The target was 5-formyltetrahydrofolate cyclo-ligase from Moraxellaceae.

Target sequence: MPQTTTNQTKTLRQKLRNQRLQLTPANTKRFGYLAARQFQQIKHRSLHKNAKIAVFVDAFAELPTQALIDKLTRRGCEIYLPVVTHRTKPLSFVKLNHNKLSNNRLITHRFGMQQPAKGKRLRAKQLDVIIMPLVAVDKQGHRLGMGGGFYDKSLAKCHQKPLKIGWAYDFQLVDNLVVNAWDIGVDMAVFPSLALRFCRYLI

Starting minibinder sequence: MTKEDYEKEYESLEKMKKRFKKFFKSMLKKLESSDDDSNKELIKRLKNIFQIISFYFSLRLIVVRGIMNGDFEVL

Structure prediction before any mutation:
Amino acid sequence: MPQTTTNQTKTLRQKLRNQRLQLTPANTKRFGYLAARQFQQIKHRSLHKNAKIAVFVDAFAELPTQALIDKLTRRGCEIYLPVVTHRTKPLSFVKLNHNKLSNNRLITHRFGMQQPAKGKRLRAKQLDVIIMPLVAVDKQGHRLGMGGGFYDKSLAKCHQKPLKIGWAYDFQLVDNLVVNAWDIGVDMAVFPSLALRFCRYLI
Amino acid sequence: MTKEDYEKEYESLEKMKKRFKKFFKSMLKKLESSDDDSNKELIKRLKNIFQIISFYFSLRLIVVRGIMNGDFEVL
Repeated sequence: MPQTTTNQTKTLRQKLRNQRLQLTPANTKRFGYLAARQFQQIKHRSLHKNAKIAVFVDAFAELPTQALIDKLTRRGCEIYLPVVTHRTKPLSFVKLNHNKLSNNRLITHRFGMQQPAKGKRLRAKQLDVIIMPLVAVDKQGHRLGMGGGFYDKSLAKCHQKPLKIGWAYDFQLVDNLVVNAWDIGVDMAVFPSLALRFCRYLI
Repeated sequence: MTKEDYEKEYESLEKMKKRFKKFFKSMLKKLESSDDDSNKELIKRLKNIFQIISFYFSLRLIVVRGIMNGDFEVL
């Protein structure tokens, strides 16, 4: 059972990453816009005016986040980008000045992520909401990541905040995932076609 | 909706997905077997449409089952 499940997990990760890589640029942009519209269906205390929200800059054929950043900026939210400080340490989150990517000098990290060169820095527990990339999410809100563990490390000691929202293509919703006790799941997920709030997430 | 209604929706979605997949495979096979290079752009556009529709069916099947099982709420 565990060995078959572990092999099935590696196969699923590879399959879904390959599907993501086969998307055309036109479809990815359209899907990013549709998901940003679905995000508006979320009504939650953490999504208040001036909320501190982490949003990643898409890479590795991830669902684009630009349309979401634009909508959250117009809502008056503070946008933070994840920054890798060290491969073994939790992420830091750096504020976008003037609520636009174009108003910030971005540098490319060795892992291919764009990040602001400077700005106010927060830890994960200081955020109201975190928008999380993933390879797969299941019906219970379990998450399969790329394997680096950055979000898991960053959220391991978070109890009440932030609200964790998965950001994914429709095909990244799967029936079931096998996860470890320390793997961090999501409270909600947003897809181009709809948004979900998971009922079996909480302990 | 009742549990029976969701079960009927699931079965209908499965049937439509299978019929859709067979239809598109047949259509693409006919177009791809042609030596007409003018079909390349049409084939690309059709593959994109097929991909979008296929993703919708796959998502909807899991969502219907998840609703039936109480796994999540659709917002």

All structures and binding effects described here were predicted by computation, and none was measured.

The first variant carried Val63→Trp/Asp71→Leu. Val63, in the binder's second helix, had rested on target Leu194, while the loop residue Asp71 touched target Lys139 and hydrogen-bonded to Gln140 and, backbone to backbone, Cys199. The prediction was a large regression from the starting design, which remained the incumbent. No reliable bound arrangement emerged. An oversized indole or the loss of a polar side chain beside Gln140 could have been responsible.

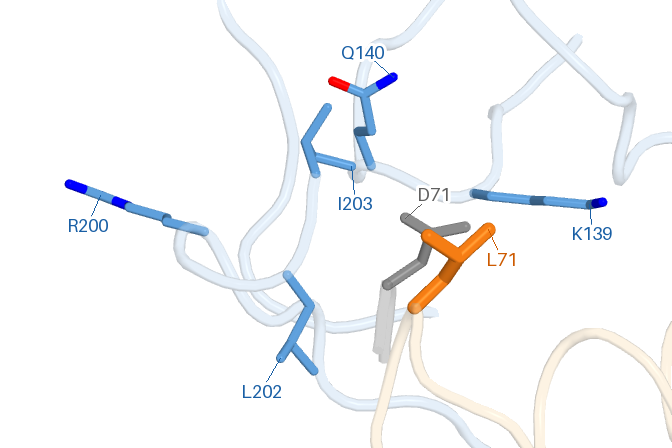
Asp71→Leu is shown near target Lys139 and Gln140, with the old side chain gray, the new one orange and target residues blue. Only one of the repeated predictions is pictured each time, with dashes for its possible hydrogen bonds; the text follows the consensus of the predictions, so the two can differ.

Phe72→Trp enlarged a binder strand residue that lay against target Lys139, Leu196 and Phe198. For predicted binding, the mutation was severely detrimental. The binder could not be placed with confidence, suggesting that this largely hydrophobic site had no room for a fused ring.

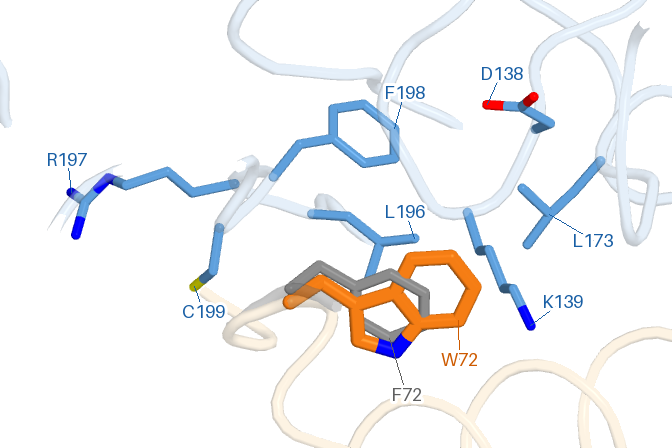
Phe72→Trp is shown with target Lys139, Leu196 and Phe198.

Phe55→Tyr added a hydroxyl to a ring on the second helix that contacted target Leu23, Phe31 and Phe171. Set against the incumbent, the variant was modelled as a roughly equivalent binder and was not kept. Tyrosine retained Phe171 and exchanged the other partners for target Gln19, apparently an even trade.

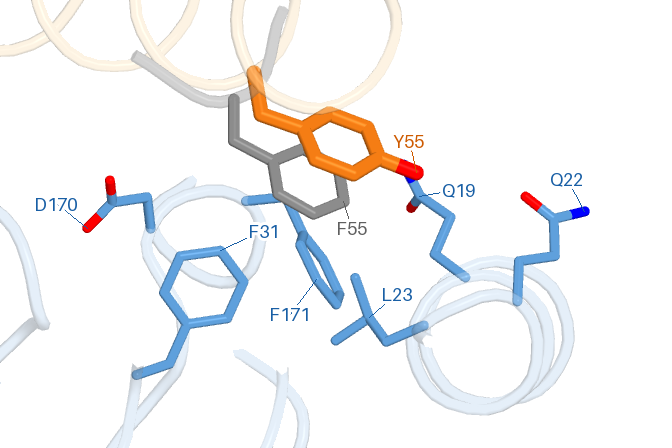
Phe55→Tyr appears among target Gln19, Leu23, Phe31 and Phe171.

Phe20→Met/Ile52→Glu altered a first-helix residue with no persistent target contact and a second-helix residue that leaned on target Phe31. Following these mutations, the binder was expected to bind about as tightly as the incumbent, which stayed. Neither new side chain engaged the target steadily, and binder Phe55 shifted from target Leu23 to Gln19. The contact made by Ile52 thus seemed dispensable.

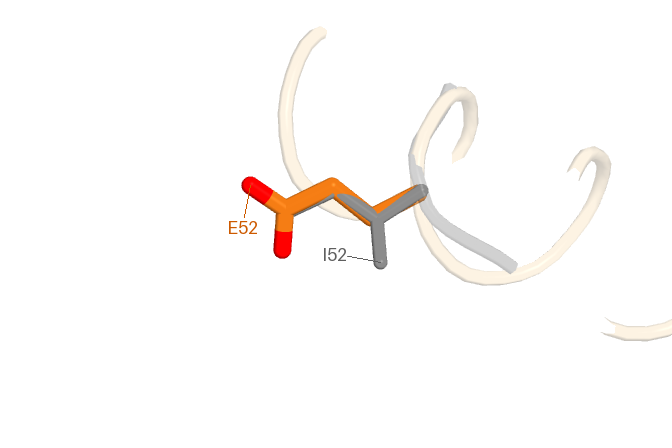
Ile52→Glu is shown with the old binder laid onto the new pose and no target residue near enough to draw.

Asp71→Leu/Val74→Gly replaced the binder's hydrogen-bond partner for target Gln140 and a strand residue that covered target Leu194 and Leu196. The computed result was a steep regression from the incumbent. The complex had no dependable geometry. Glycine probably removed packing and loosened the strand, although Leu71, shared with the first variant, was also suspect.

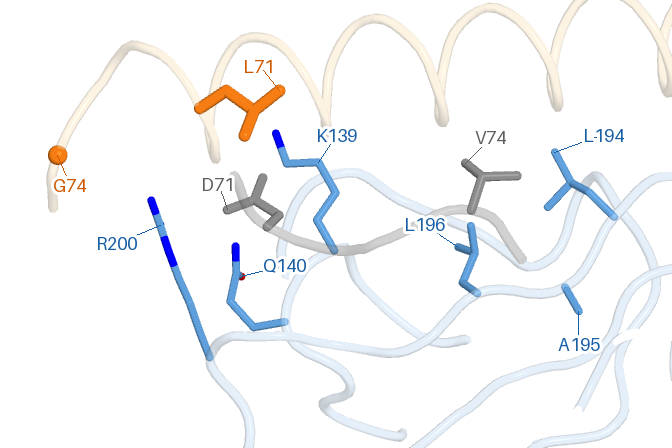
Asp71→Leu/Val74→Gly is laid onto the earlier design's pose, beside target Lys139, Gln140, Leu194 and Leu196.

Gln51→Leu changed a second-helix residue that touched target Leu23 and hydrogen-bonded to Asn27. For predicted binding, the mutation was beneficial, and the variant became the incumbent. Leu51 settled against target Gln22, and binder Phe55 gained a contact with target Gln19. Leucine favors helices and is cheaper to strip of water than an amide, which may have outweighed the lost hydrogen bond.

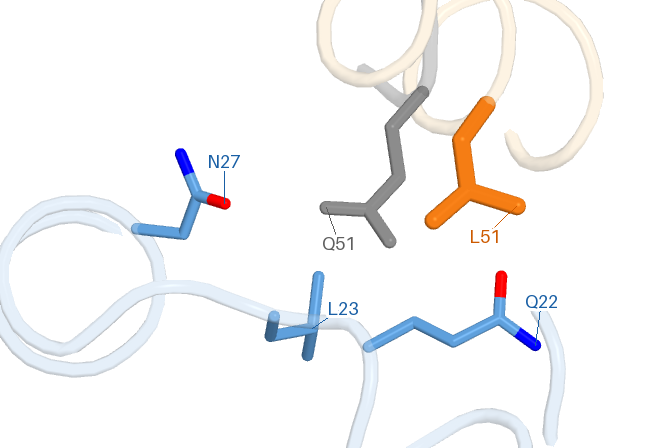
Gln51→Leu is shown with target Gln22, Leu23 and Asn27.

Asn48→Glu/Asp71→Lys changed two hydrogen-bonding residues of the binder: Asn48, on the second helix, had reached target Asn27, and Asp71 target Gln140. Compared with the incumbent, the variant was predicted to be a weaker binder. Glu48 lay against target Thr24, while Lys71 kept its contacts with target Lys139 and the Cys199 backbone. Both side-chain hydrogen bonds were gone, a plausible source of the decline.

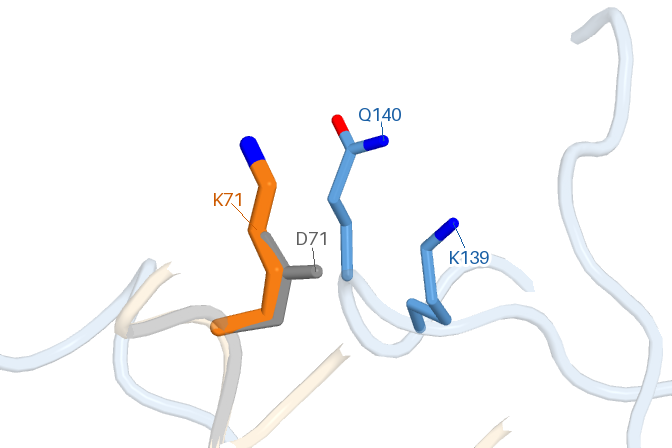
Asp71→Lys appears beside target Lys139 and Gln140.

Asn48→Glu/Arg65→Lys again replaced the partner of target Asn27, together with a second-helix arginine that only grazed target Lys139 in the incumbent. With these mutations, the binder was expected to hold about as tightly as before, and neither was retained. Glu48 hydrogen-bonded to target Thr24 and Asn27, and Lys65 formed a salt bridge with target Asp175. Such surface pairings may barely repay the cost of displacing water.

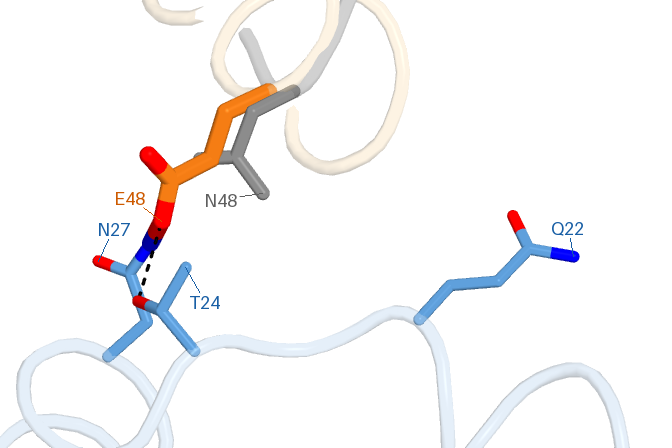
Asn48→Glu is shown with target Gln22, Thr24 and Asn27.

Ile62→Glu/Phe72→Gln made two nonpolar binder residues polar. Ile62, on the second helix, had nestled among target Lys139, Leu173 and Val174, and Phe72 among Lys139, Leu196 and Phe198. The prediction was a major regression from the incumbent. No trustworthy pose was found. Burying polar groups against this hydrophobic surface was probably costly, though the two effects could not be separated.

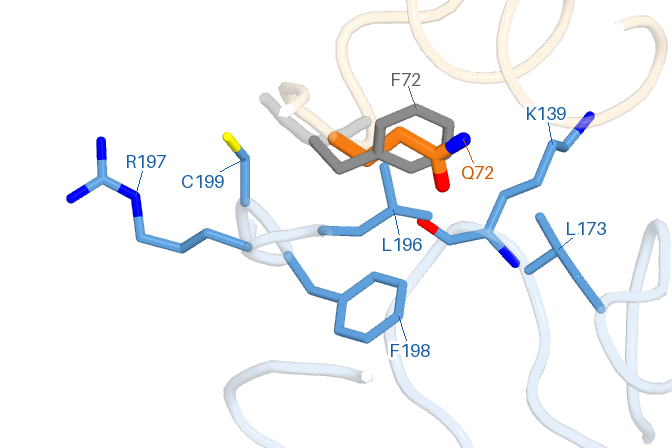
Phe72→Gln appears among target Lys139, Leu173, Leu196 and Phe198.

Asp71→Lys alone reversed the charge of the loop residue that met target Lys139, Gln140 and Cys199. For modelled binding, the mutation was detrimental. Lysine touched Lys139 and Gln140 and preserved the backbone bond to Cys199, but lost the hydrogen bond to Gln140. That loss, or the removal of a negative charge beside Lys139, could also have accounted for the decline with Asn48→Glu/Asp71→Lys.

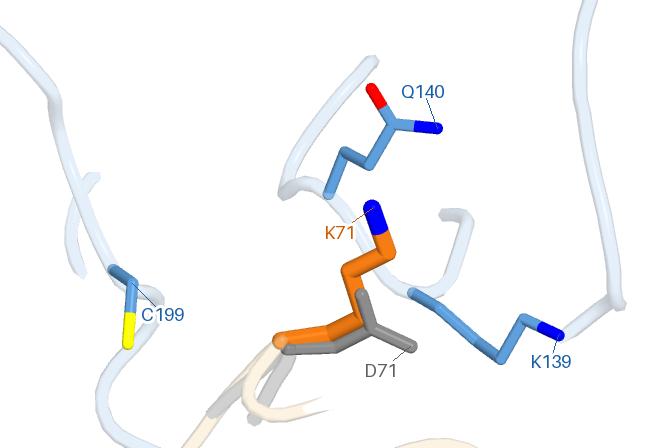
Asp71→Lys is shown with target Lys139, Gln140 and Cys199.

Arg65→Lys alone kept the positive charge of the binder residue that brushed target Lys139. Set against the incumbent, this variant was computed to be a comparable binder and was not adopted. Lys65 formed a salt bridge with target Asp175 but also approached the like charge of Lys139, so attraction and repulsion may have cancelled.

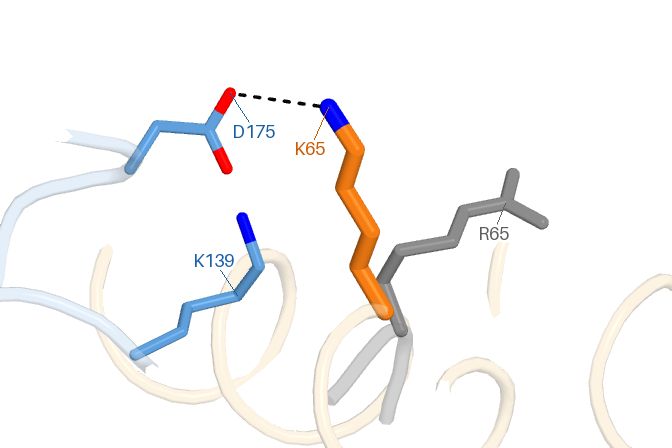
Arg65→Lys appears with target Lys139 and Asp175.

Tyr56→Trp enlarged a second-helix ring that scarcely reached target Ser193. Following the mutation, predicted binding was about as tight as that of the incumbent, which remained. Tryptophan made the same glancing contact, so its extra surface presumably went unused.

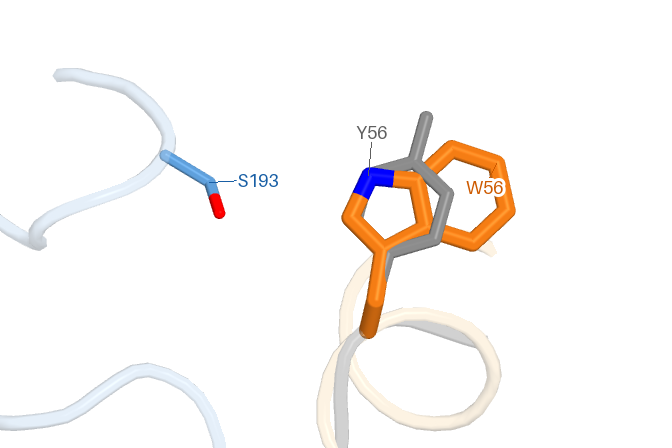
Tyr56→Trp is shown beside target Ser193.

Phe55→Gly/Phe72→Ile removed two binder rings, the first in contact with target Gln19 and Phe171, the second with target Lys139, Leu196 and Phe198. The prediction was an improvement on the incumbent, and both mutations were carried forward. Ile72 kept the same partners. Gly55 only skimmed target Asp170 and Phe171, but binder Leu51 now reached target Gln19, Leu23 and Phe171. Meanwhile, binder Asn48 lost its hydrogen bond to target Asn27, and binder Asp71 its packing against target Lys139. Removing the ring at 55 may have let Leu51 seat more fully, or isoleucine may have fitted its site better; neither mutation was tested alone.

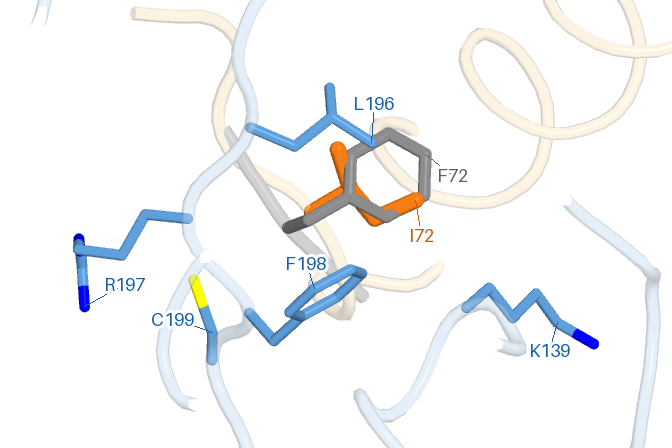
Phe72→Ile appears among target Lys139, Leu196 and Phe198.

Asn39→Ala/Asp71→Lys changed a second-helix residue with no lasting target contact and the aspartate still bonded to target Gln140 and Cys199. For predicted binding, the pair was essentially neutral, and the incumbent stood. Ala39 remained unengaged. Lys71 kept the backbone bond and lay against target Gln140 and Lys139, where packing perhaps offset the repulsion between the lysines.

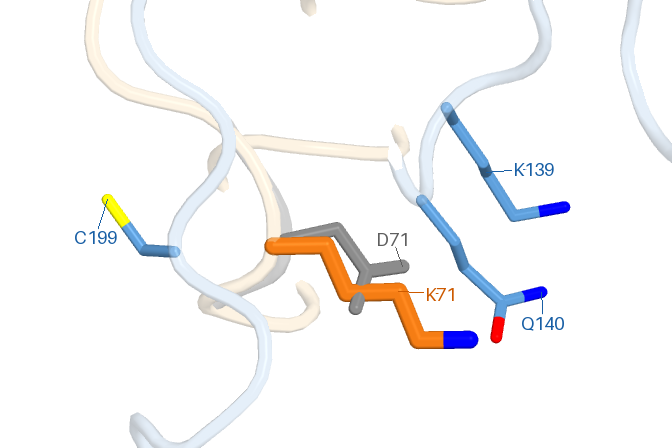
Asp71→Lys is drawn near target Lys139, Gln140 and Cys199.

Asp71→Lys was then made alone in the same incumbent, again replacing the partner of target Gln140 and Cys199. The variant was modelled as an approximately equivalent binder and was not kept. Lys71 retained only the backbone bond, and binder Ile72 lost contact with target Phe198. The contacts did not explain why a previously harmful mutation was now tolerated.

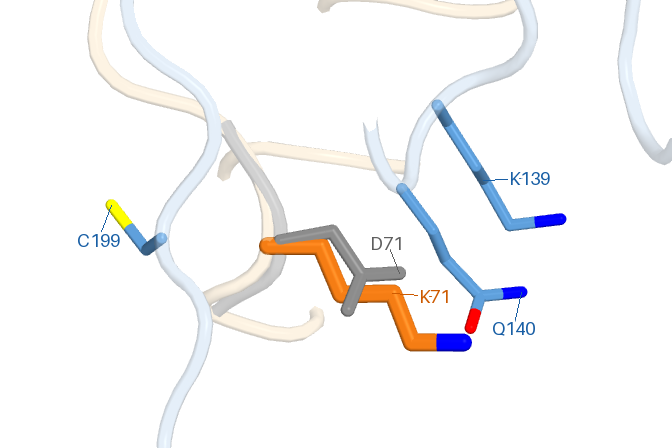
Asp71→Lys appears alongside target Lys139, Gln140 and Cys199.

The best design overall carried Gln51→Leu/Phe55→Gly/Phe72→Ile. It was predicted to be far better than the start, and its interface was modelled with confidence.

Final sequence: MTKEDYEKEYESLEKMKKRFKKFFKSMLKKLESSDDDSNKELIKRLKNIFLIISGYFSLRLIVVRGIMNGDIEVL

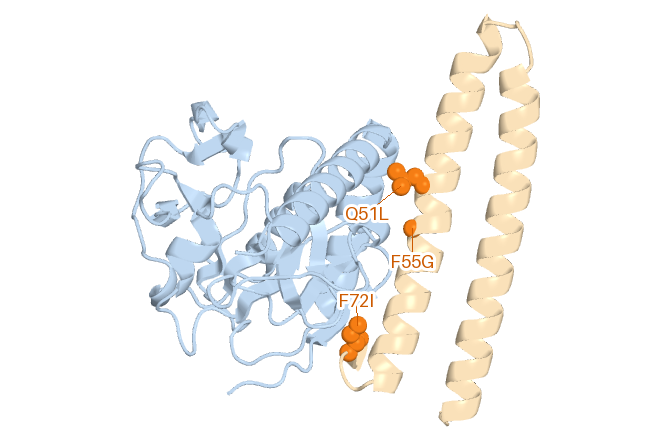
The whole final complex is shown with the target pale blue, the binder pale orange and the side chains that differ from the start as orange spheres.

The predictions favored a binder that offered this target a nonpolar helical face and a short paired strand. On the helix, Leu51 met target Gln19, Gln22, Leu23 and Phe171, with glycine a turn away at 55. Binder Leu59, Ile62 and Val63 covered the patch around target Leu173, Val174, Phe191 and Leu194. In and beside the strand, binder residues 71, 73 and 75 made backbone hydrogen bonds to target Cys199, Arg197 and Ala195, and Glu73 added a salt bridge to Arg197. Binder Ile72, Val74 and Leu75 supplied aliphatic packing around target Leu196. The case for Leu59, Glu73 and Leu75 rested on modelled contacts alone, since they were never varied.

At binder position 72 the predictions favored a hydrophobic side chain no larger than phenylalanine, and at 71 aspartate was the safest choice, with lysine tolerated only after Phe55→Gly/Phe72→Ile. They argued strongly against Trp72 and, on the evidence of paired mutations only, against polar residues at 62 and 72, Trp63, Leu71 and Gly74. Additional polar contacts from positions 48 and 65 brought no predicted gain.